# Nanobody variants against a DUF1330 domain-containing protein

The target is a DUF1330 domain-containing protein from Gammaproteobacteria.

Target sequence: MAVIMVSTLKVKDWDLLAEYRKGAGPIVRGHGGELLGRSNAPECLHGTPADSVVLFRFPSREAVDVWLNDPEYAKLKPLRDRAADITLLVIDAPAP

Starting nanobody, numbered sequentially along the chain: QVQLVESGGALVQPGGSLRLSCAASGFISSILLIRWYRQAPGKEREWVAGIFTRPGFTSYEDSVKGRFTISRDDARNTVYLQMNSLKPEDTAVYYCAAMARLRGSPRAYENYWGQGTQVTVSS

Co-folded model of the target and the binder:
């Protein structure tokens, strides 16, 4: 069953985030992740704002775990953590 | 342990077609995902395509979408990359990689790589 991964970011360094994304994008796509949307200036209608929000569709909940534990992705985690404080959430996706 | 052997790399003319094979052996039931990567001289390795063993989902890098097709033959434990409408920029060593679950650990995974097969697109 497909899932949507929601990433909300409190950005510490936009240049480092861009570098992280250059490396991470192909890895996410290689795990079946499909970009649904991204904003580096999300409009906050209520509550606590985020600096950036990214949505990916994955083919399964397991695909998200496999991606998060990919040794190639692990090489990027130090850059990710220097770039932003990130919250990752997963929800069920409706059938396409 | 998973072993991967690529084959099918060749010299082809622009506009031609080629099919690469990635034969898997060893602990193949632990494989979750097979991916093709390529590396041109002087460039970083780049992801090309991938296929999950379950539910068989496929994905492609934008520059190859519509031209390349990844598929699998479970009887032969082999994944194929069908490459059509080849261009000089497709010239590279192509590697397959398997991401497999390590035995006895629910969150431990390993990437196993083949040795690569050369594809050259030139007139």
């Amino acid at each position: 069953m497909a899932v949507i991964m929601v990433s909300t970011l409190k950005v510490k360094d936009w240049d480092l985030l861009a570098e992280y994304r250059k490396g991470a994008g192909p890895i996410v796509r290689g795990h079946g992740g499909e970009l649904l949307g991204r904003s580096n200036a999300p409009e906050c209608l209520h509550g606590t704002p985020a600096d950036s929000v990214v949505l990916f569709r994955f083919p399964s909940r397991e695909a998200v775990d496999v991606w998060l534990n990919d040794p190639e992705y692990a090489k990027l985690k130090p850059l990710r953590d220097r770039a932003a404080d990130i919250t990752l959430l997963v929800i069920d996706a409706p059938a396409p | 342990q998973v072993q991967l052997v690529e084959s099918g790399g060749a010299l082809v003319q622009p506009g031609g077609s080629l099919r690469l094979s990635c034969a898997a052996s060893g602990f193949i039931s632990s494989i979750l995902l097979i991916r093709w990567y390529r590396q041109a001289p002087g460039k970083e390795r780049e992801w090309v395509a991938g296929i999950f063993t379950r539910p068989g989902f496929t994905s492609y890098e934008d520059s190859v979408k519509g031209r390349f097709t990844i598929s699998r033959d479970d009887a032969r434990n082999t994944v194929y990359l069908q490459m059509n409408s080849l261009k000089p920029e497709d010239t590279a060593v192509y590697y397959c990689a398997a991401m497999a679950r390590l035995r006895g650990s629910p969150r431990a995974y390993e990437n196993y790589w083949g040795q690569g097969t050369q594809v050259t697109v030139s007139s």

All structures and binding effects here are computed estimates that only experiments could confirm.

## Step 1: Y109P

Y109P, in the binder's CDR3, is disfavored by the calculation relative to the starting design. The tyrosine rests against target V66 and N69, both in a helix, whereas the proline variant cannot be placed reliably on the target. Proline has little reach and restricts the backbone, so it may both remove that packing and distort the loop.

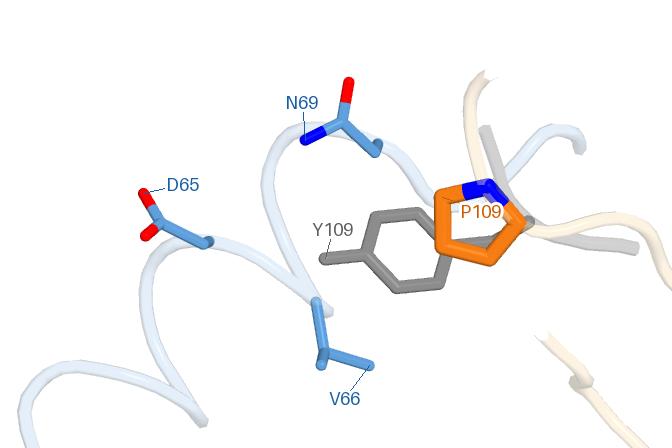
Y109P near target D65, V66 and N69, with the old side chain in gray, the new one in orange and target residues in blue. Each close-up shows one of several predicted models, with close polar atoms joined by dashes; a bond that most other predictions lack is treated as absent in the text.

## Step 2: R35G

Predicted binding is reduced by R35G in CDR1. The arginine forms a salt bridge with target D70, and with glycine in its place no dependable bound arrangement emerges. Glycine removes the charge and the whole side chain at once, so this step cannot separate their contributions.

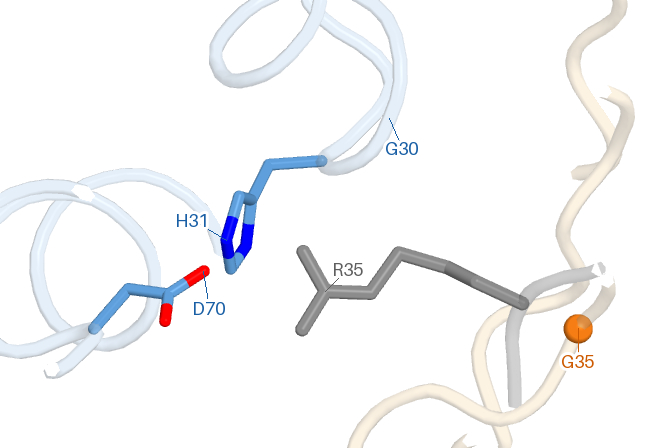
R35G laid onto the earlier design's pose, with target G30, H31 and D70.

## Step 3: M99W

M99W in CDR3 is computed to be unfavorable. The methionine lies among target H31, V66 and D70, while the tryptophan variant has no well-defined position on the target. A flexible chain can adapt to such a space, and a large, rigid indole probably crowds it.

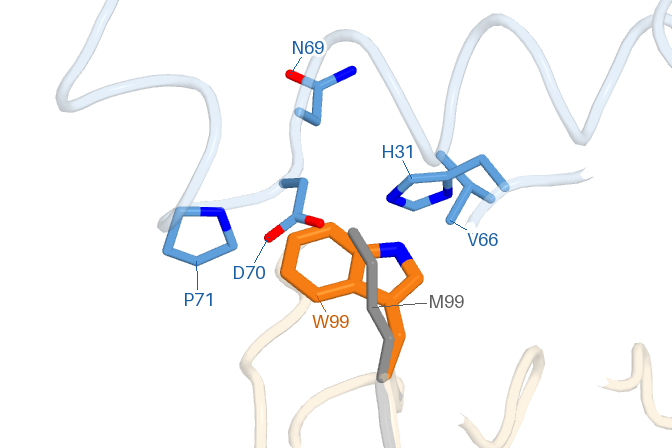
M99W laid onto the earlier design's pose, with target H31, V66, N69, D70 and P71.

## Step 4: Y109R

The CDR3 edit Y109R is predicted to be deleterious. Tyrosine's packing against target V66 and N69 gives way to a complex too uncertain to interpret. Arginine has plenty of length, so reach alone seems insufficient here. Its charged tip may be a poor neighbor for the nonpolar valine.

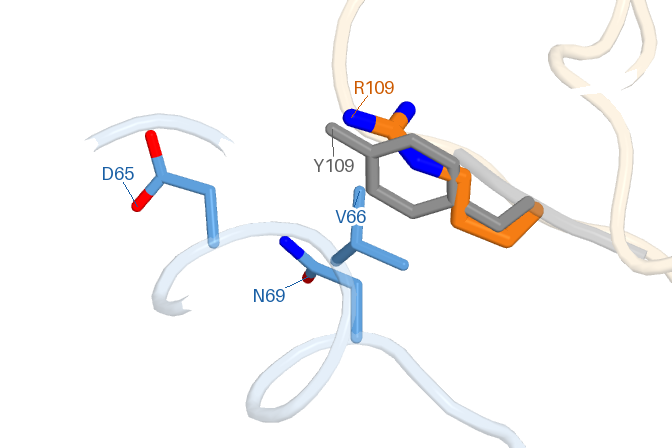
Y109R beside target D65, V66 and N69.

## Step 5: F52R

With F52R in CDR2, predicted binding is essentially unchanged. The phenylalanine sits against target H31, whereas arginine only grazes target G30, H31, A63 and V66.

Elsewhere, binder M99 and Y109 gain packing with target P71, and binder N111 gains a hydrogen bond to target E72. Binder L33, S59 and R101 lose their respective contacts with target H31, R29 and E62. These shifts may roughly cancel, and the edit is not kept.

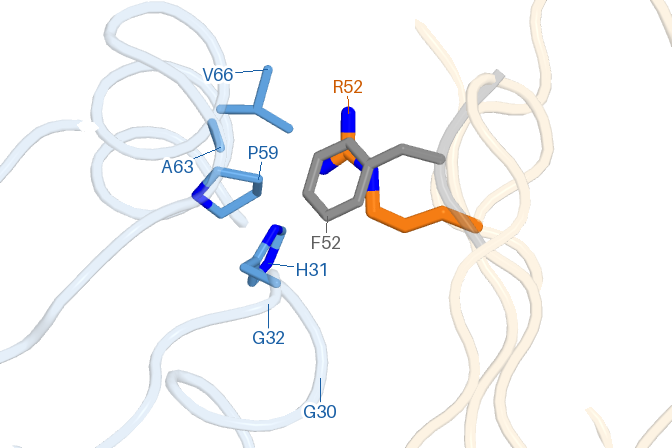
F52R with target G30, H31, G32, P59, A63 and V66.

## Step 6: N111F

N111F in CDR3 is predicted to be neutral and is not carried forward. Phenylalanine keeps the asparagine's packing against target P71 but cannot make its hydrogen bond to target D70. Binder Y37 and M99 pick up target E72 and N69, respectively, while binder L33, W47 and S59 let go of target H31, G30 and R29. The hydrogen bond looks replaceable, at least when other contacts can adjust.

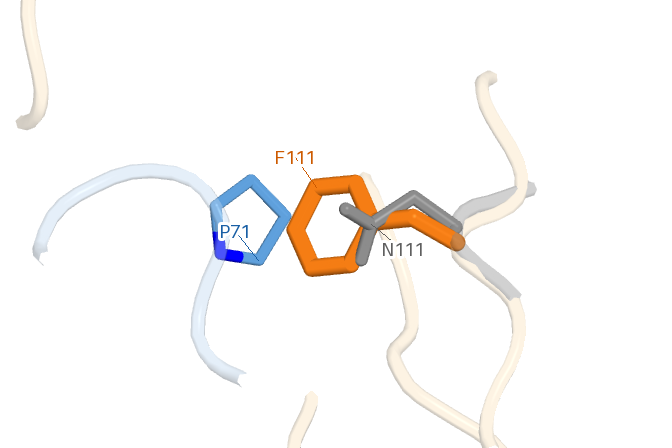
N111F and target P71, with the old binder laid onto the new pose.

## Step 7: M99A

Shortening the CDR3 methionine with M99A leaves predicted binding about the same, so M99 stays. Alanine gives up the packing against target H31 and D70 and only brushes V66, while binder L32 gains contact with target E62 and binder Y109 with target D65. Together with step 3, this suggests that the position tolerates lost volume more readily than added bulk.

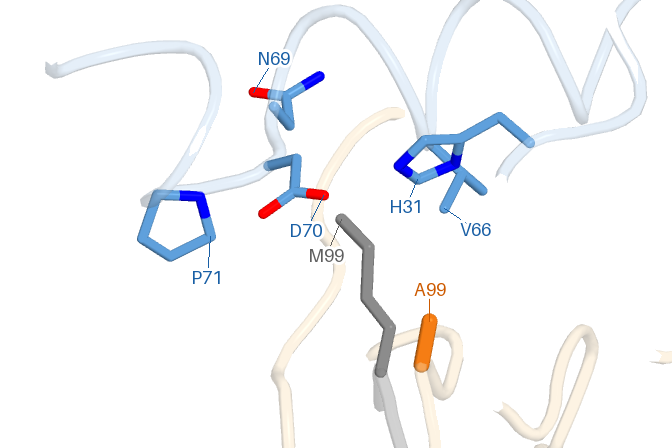
M99A among target H31, V66, N69, D70 and P71.

## Step 8: L33R

L33R in CDR1 is inferior to the running best by the score. Leucine leans on target H31, and the arginine variant yields no trustworthy complex. A plausible reason is that a nonpolar contact is replaced by a charge that is costly to bury, particularly so near the binder's own R35.

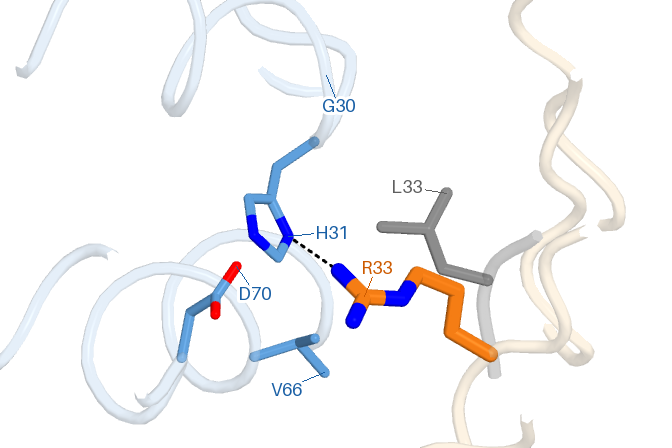
L33R near target G30, H31, V66 and D70.

## Step 9: L33N

The calculation also disfavors L33N. Asparagine is close to leucine in size, yet the variant does not settle convincingly on the target, so nothing can be seen to replace the contact with target H31. Since an uncharged amide also fares poorly, the likelier requirement at this CDR1 position is a hydrophobic surface.

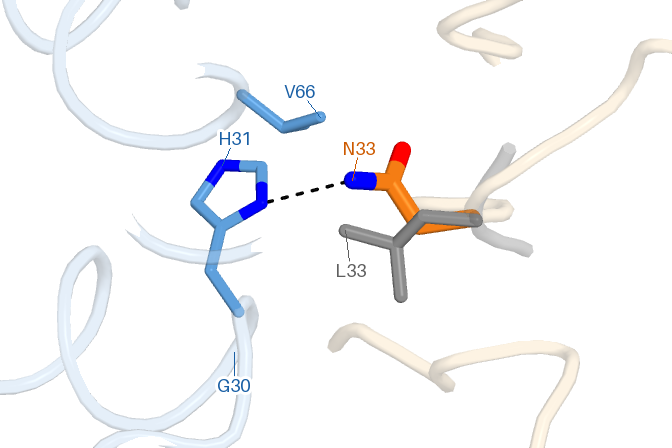
L33N with target G30, H31 and V66.

## Step 10: R35L

R35L in CDR1 is computed to be unfavorable. Leucine cannot reproduce arginine's salt bridge to target D70, and the variant's placement is uncertain. It supplies some of the bulk that glycine lacks in step 2, which suggests that filling space is not enough and that arginine's reach or polar tip matters.

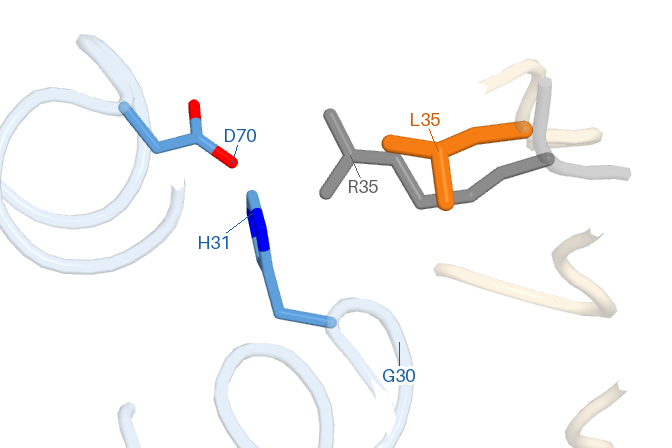
R35L beside target G30, H31 and D70.

## Step 11: Y109M

Predicted binding is unchanged by Y109M, and the starting design remains the running best. Methionine lies against target V66 and N69 just as tyrosine does, so this CDR3 position apparently needs neither the ring nor the hydroxyl. A preference for a sizeable, uncharged side chain would fit this result as well as those for proline and arginine.

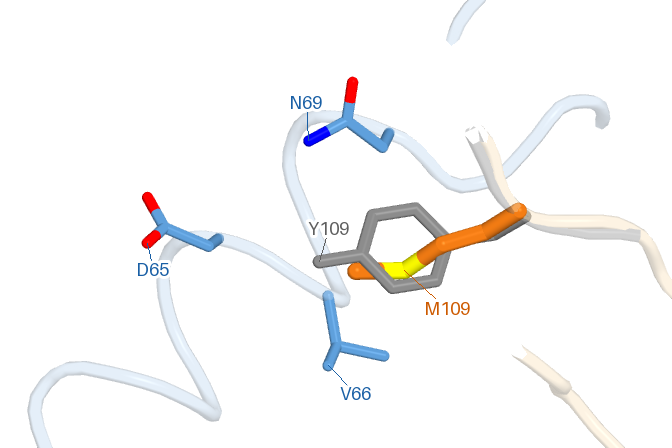
Y109M near target D65, V66 and N69.

## Step 12: R107P

R107P in CDR3 is strongly favored by the calculation and becomes the running best. The arginine only skims target N69, the proline makes no persistent contact with the target, and binder M99 loses its packing against target H31.

The contacts do not explain so large a gain. Proline may hold the loop in a shape suited to binding, or removing the arginine may relieve an unhelpful charge, but both ideas are conjecture.

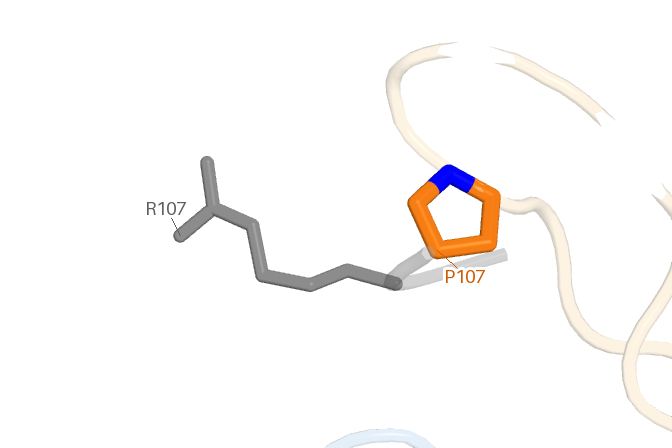
R107P with the old binder laid onto the new pose and no target residue close enough to be drawn.

## Step 13: S59F

Added on top of R107P, the CDR2 edit S59F is predicted to be beneficial and is carried forward. Serine's hydrogen bond to the backbone of target R29 is exchanged for packing across target G30, H31 and G32, where a helix ends. Glycines leave the backbone exposed, which probably gives a flat ring a good surface to lie on.

Binder R35 and W47 also gain hydrogen bonds to the backbones of target G30 and P26, respectively, and binder F52 reaches target P59. Binder N111 loses its hydrogen bond to target D70. Some of the benefit may therefore come from how the neighbors settle.

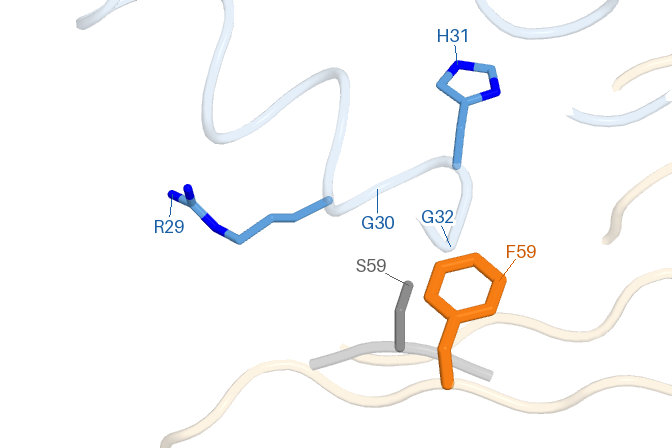
S59F with target R29, G30, H31 and G32.

## Step 14: R35Y

R35Y in CDR1 is far inferior by the score to the running best, which now carries R107P and S59F. Here arginine both pairs with target D70 and donates a hydrogen bond to the backbone of target G30. The tyrosine variant has no reliable binding mode. Although tyrosine can form hydrogen bonds, its rigid, neutral ring is unlikely to serve both partners.

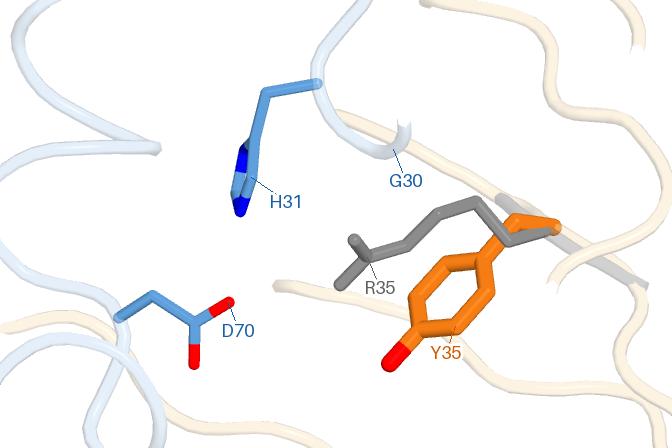
R35Y laid onto the earlier design's pose, with target G30, H31 and D70.

## Step 15: L33F

L33F in CDR1 is computed to be neutral, so leucine is retained. The side chain's contact moves from target H31 to target V66. Meanwhile binder L32 loses target V66, binder F59 loses target H31, and binder R35 loses its salt bridge to target D70.

Tolerance of phenylalanine fits the hydrophobic preference inferred earlier. The contacts do not show why the losses cost so little, which cautions against attributing all of R35's value to its salt bridge.

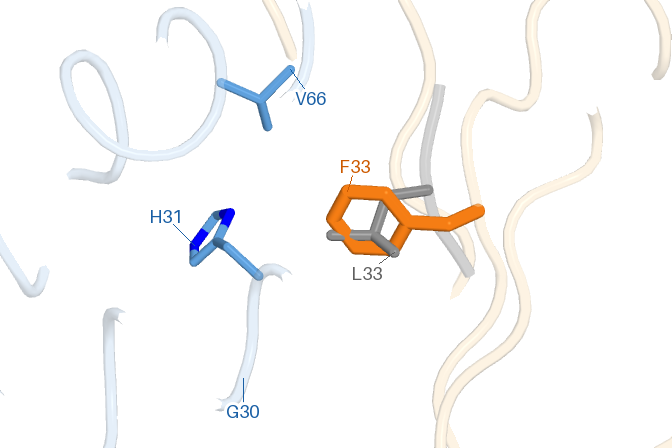
L33F beside target G30, H31 and V66.

## Step 16: R35T

Predicted binding is sharply reduced by R35T in CDR1. Threonine hardly reaches target G30, and both the hydrogen bond to that backbone and the salt bridge to target D70 disappear. Binder W47 also loses its hydrogen bond to target P26, and binder Y109 comes away from target V66.

New contacts from binder M99 to target N69 and from binder N111 to target D70 do not make up the difference. As with glycine, leucine and tyrosine, what seems to be missing is arginine's combination of length, charge and hydrogen-bond donors.

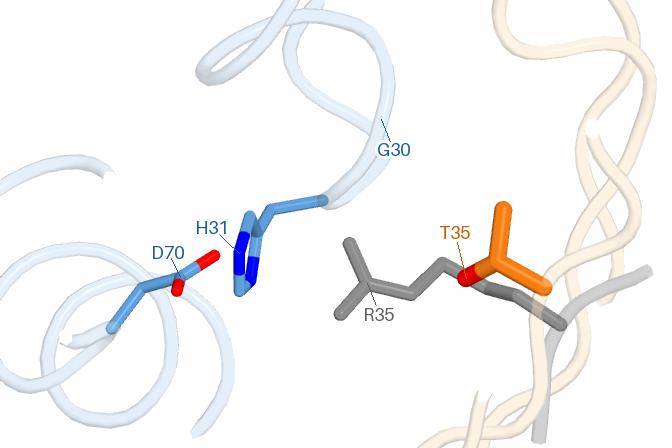
R35T near target G30, H31 and D70.

## Step 17: F57Y

The calculation neither favors nor disfavors F57Y in CDR2, and the running best keeps F57. Either ring rests on P59 in a target loop, and no other contact changes. Aromatic rings commonly pack well against proline, and the added hydroxyl appears to contribute little.

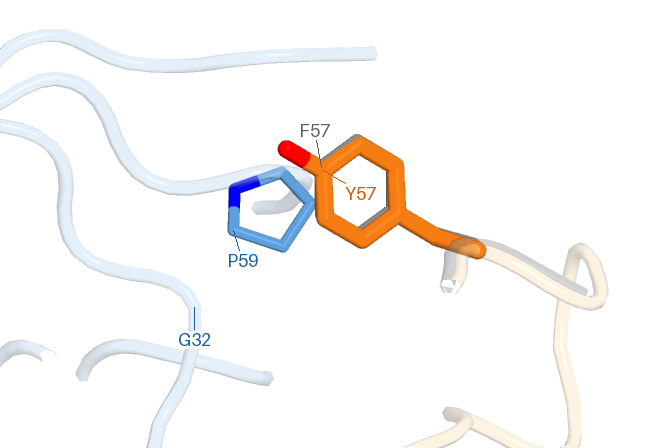
F57Y with target G32 and P59.

## Step 18: L32Y

L32Y in CDR1 is predicted to be deleterious. In the running best, leucine contacts target E62 and V66. Tyrosine keeps both, adds packing against target A63 and hydrogen-bonds to its backbone, while binder W47 gains packing with target P26. These contacts do not account for the result. The larger ring may carry a cost in strain or desolvation that they do not reveal.

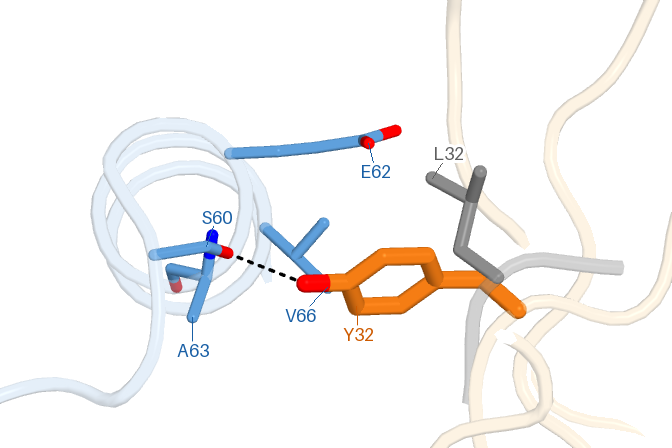
L32Y among target S60, E62, A63 and V66.

## Step 19: P55D

Predicted binding is improved by P55D in CDR2, and the edit joins the running best. Proline has no lasting contact with the target, and aspartate makes only a glancing one with target S60. Binder M99 and Y109 both lose their packing against target V66. The gain is not evident from these contacts, though freeing the loop backbone or placing a polar group at the edge of the interface could contribute.

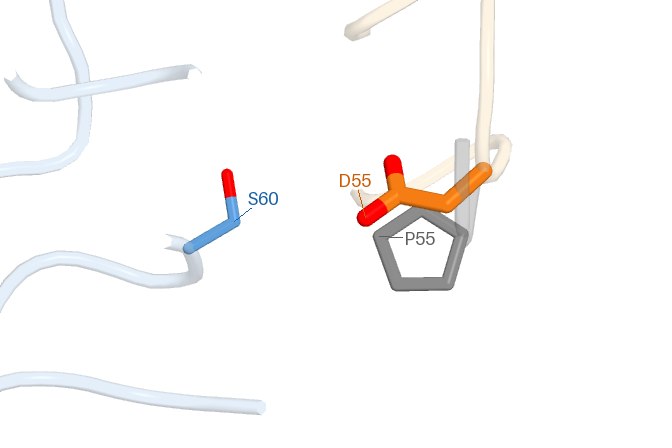
P55D beside target S60.

## The best design and what the predictions favor

The best design overall carries R107P, S59F and P55D. It is far superior to the start by the score, and its interface is predicted with confidence.

Final sequence: QVQLVESGGALVQPGGSLRLSCAASGFISSILLIRWYRQAPGKEREWVAGIFTRDGFTFYEDSVKGRFTISRDDARNTVYLQMNSLKPEDTAVYYCAAMARLRGSPPAYENYWGQGTQVTVSS

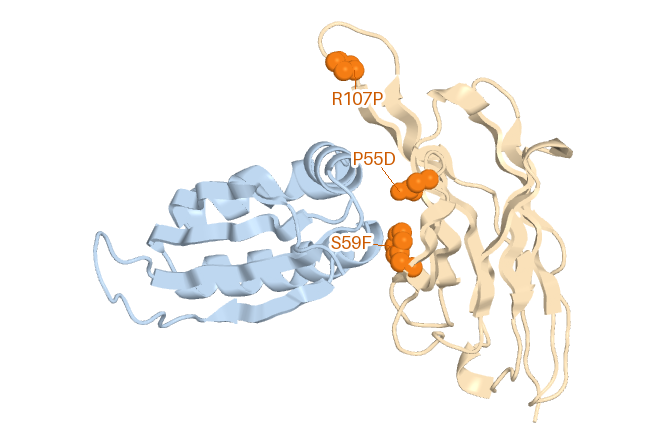
The whole final complex, with the target in pale blue, the binder in pale orange and the side chains that differ from the start as orange spheres.

The clearest preference is for arginine at binder position 35, linking target D70 with the backbone of target G30. Every replacement tried there reduces predicted binding. Around it, the predictions favor nonpolar cover for the target's stretch from R29 to G32, supplied by binder L33, W47, F52 and F59. Binder position 59 does better with phenylalanine than serine, and position 33 accepts leucine or phenylalanine, while position 52 also tolerates arginine.

Elsewhere, either phenylalanine or tyrosine at binder position 57 suits target P59, and tyrosine or methionine at binder position 109 suits target N69. Binder M99 and N111 meet target D70 but tolerate alanine and phenylalanine, respectively. Binder R54 forms a salt bridge with target E62 in the final model, although no edit tests it. The predictions also favor proline at binder position 107 and aspartate at 55, possibly through loop shape, since neither has much contact with the target.

On the binder, the predictions argue against replacing R35, against arginine or asparagine at 33, and against proline or arginine at 109. They also disfavor the extra bulk of tryptophan at 99 and of tyrosine at 32, even though the latter adds contacts.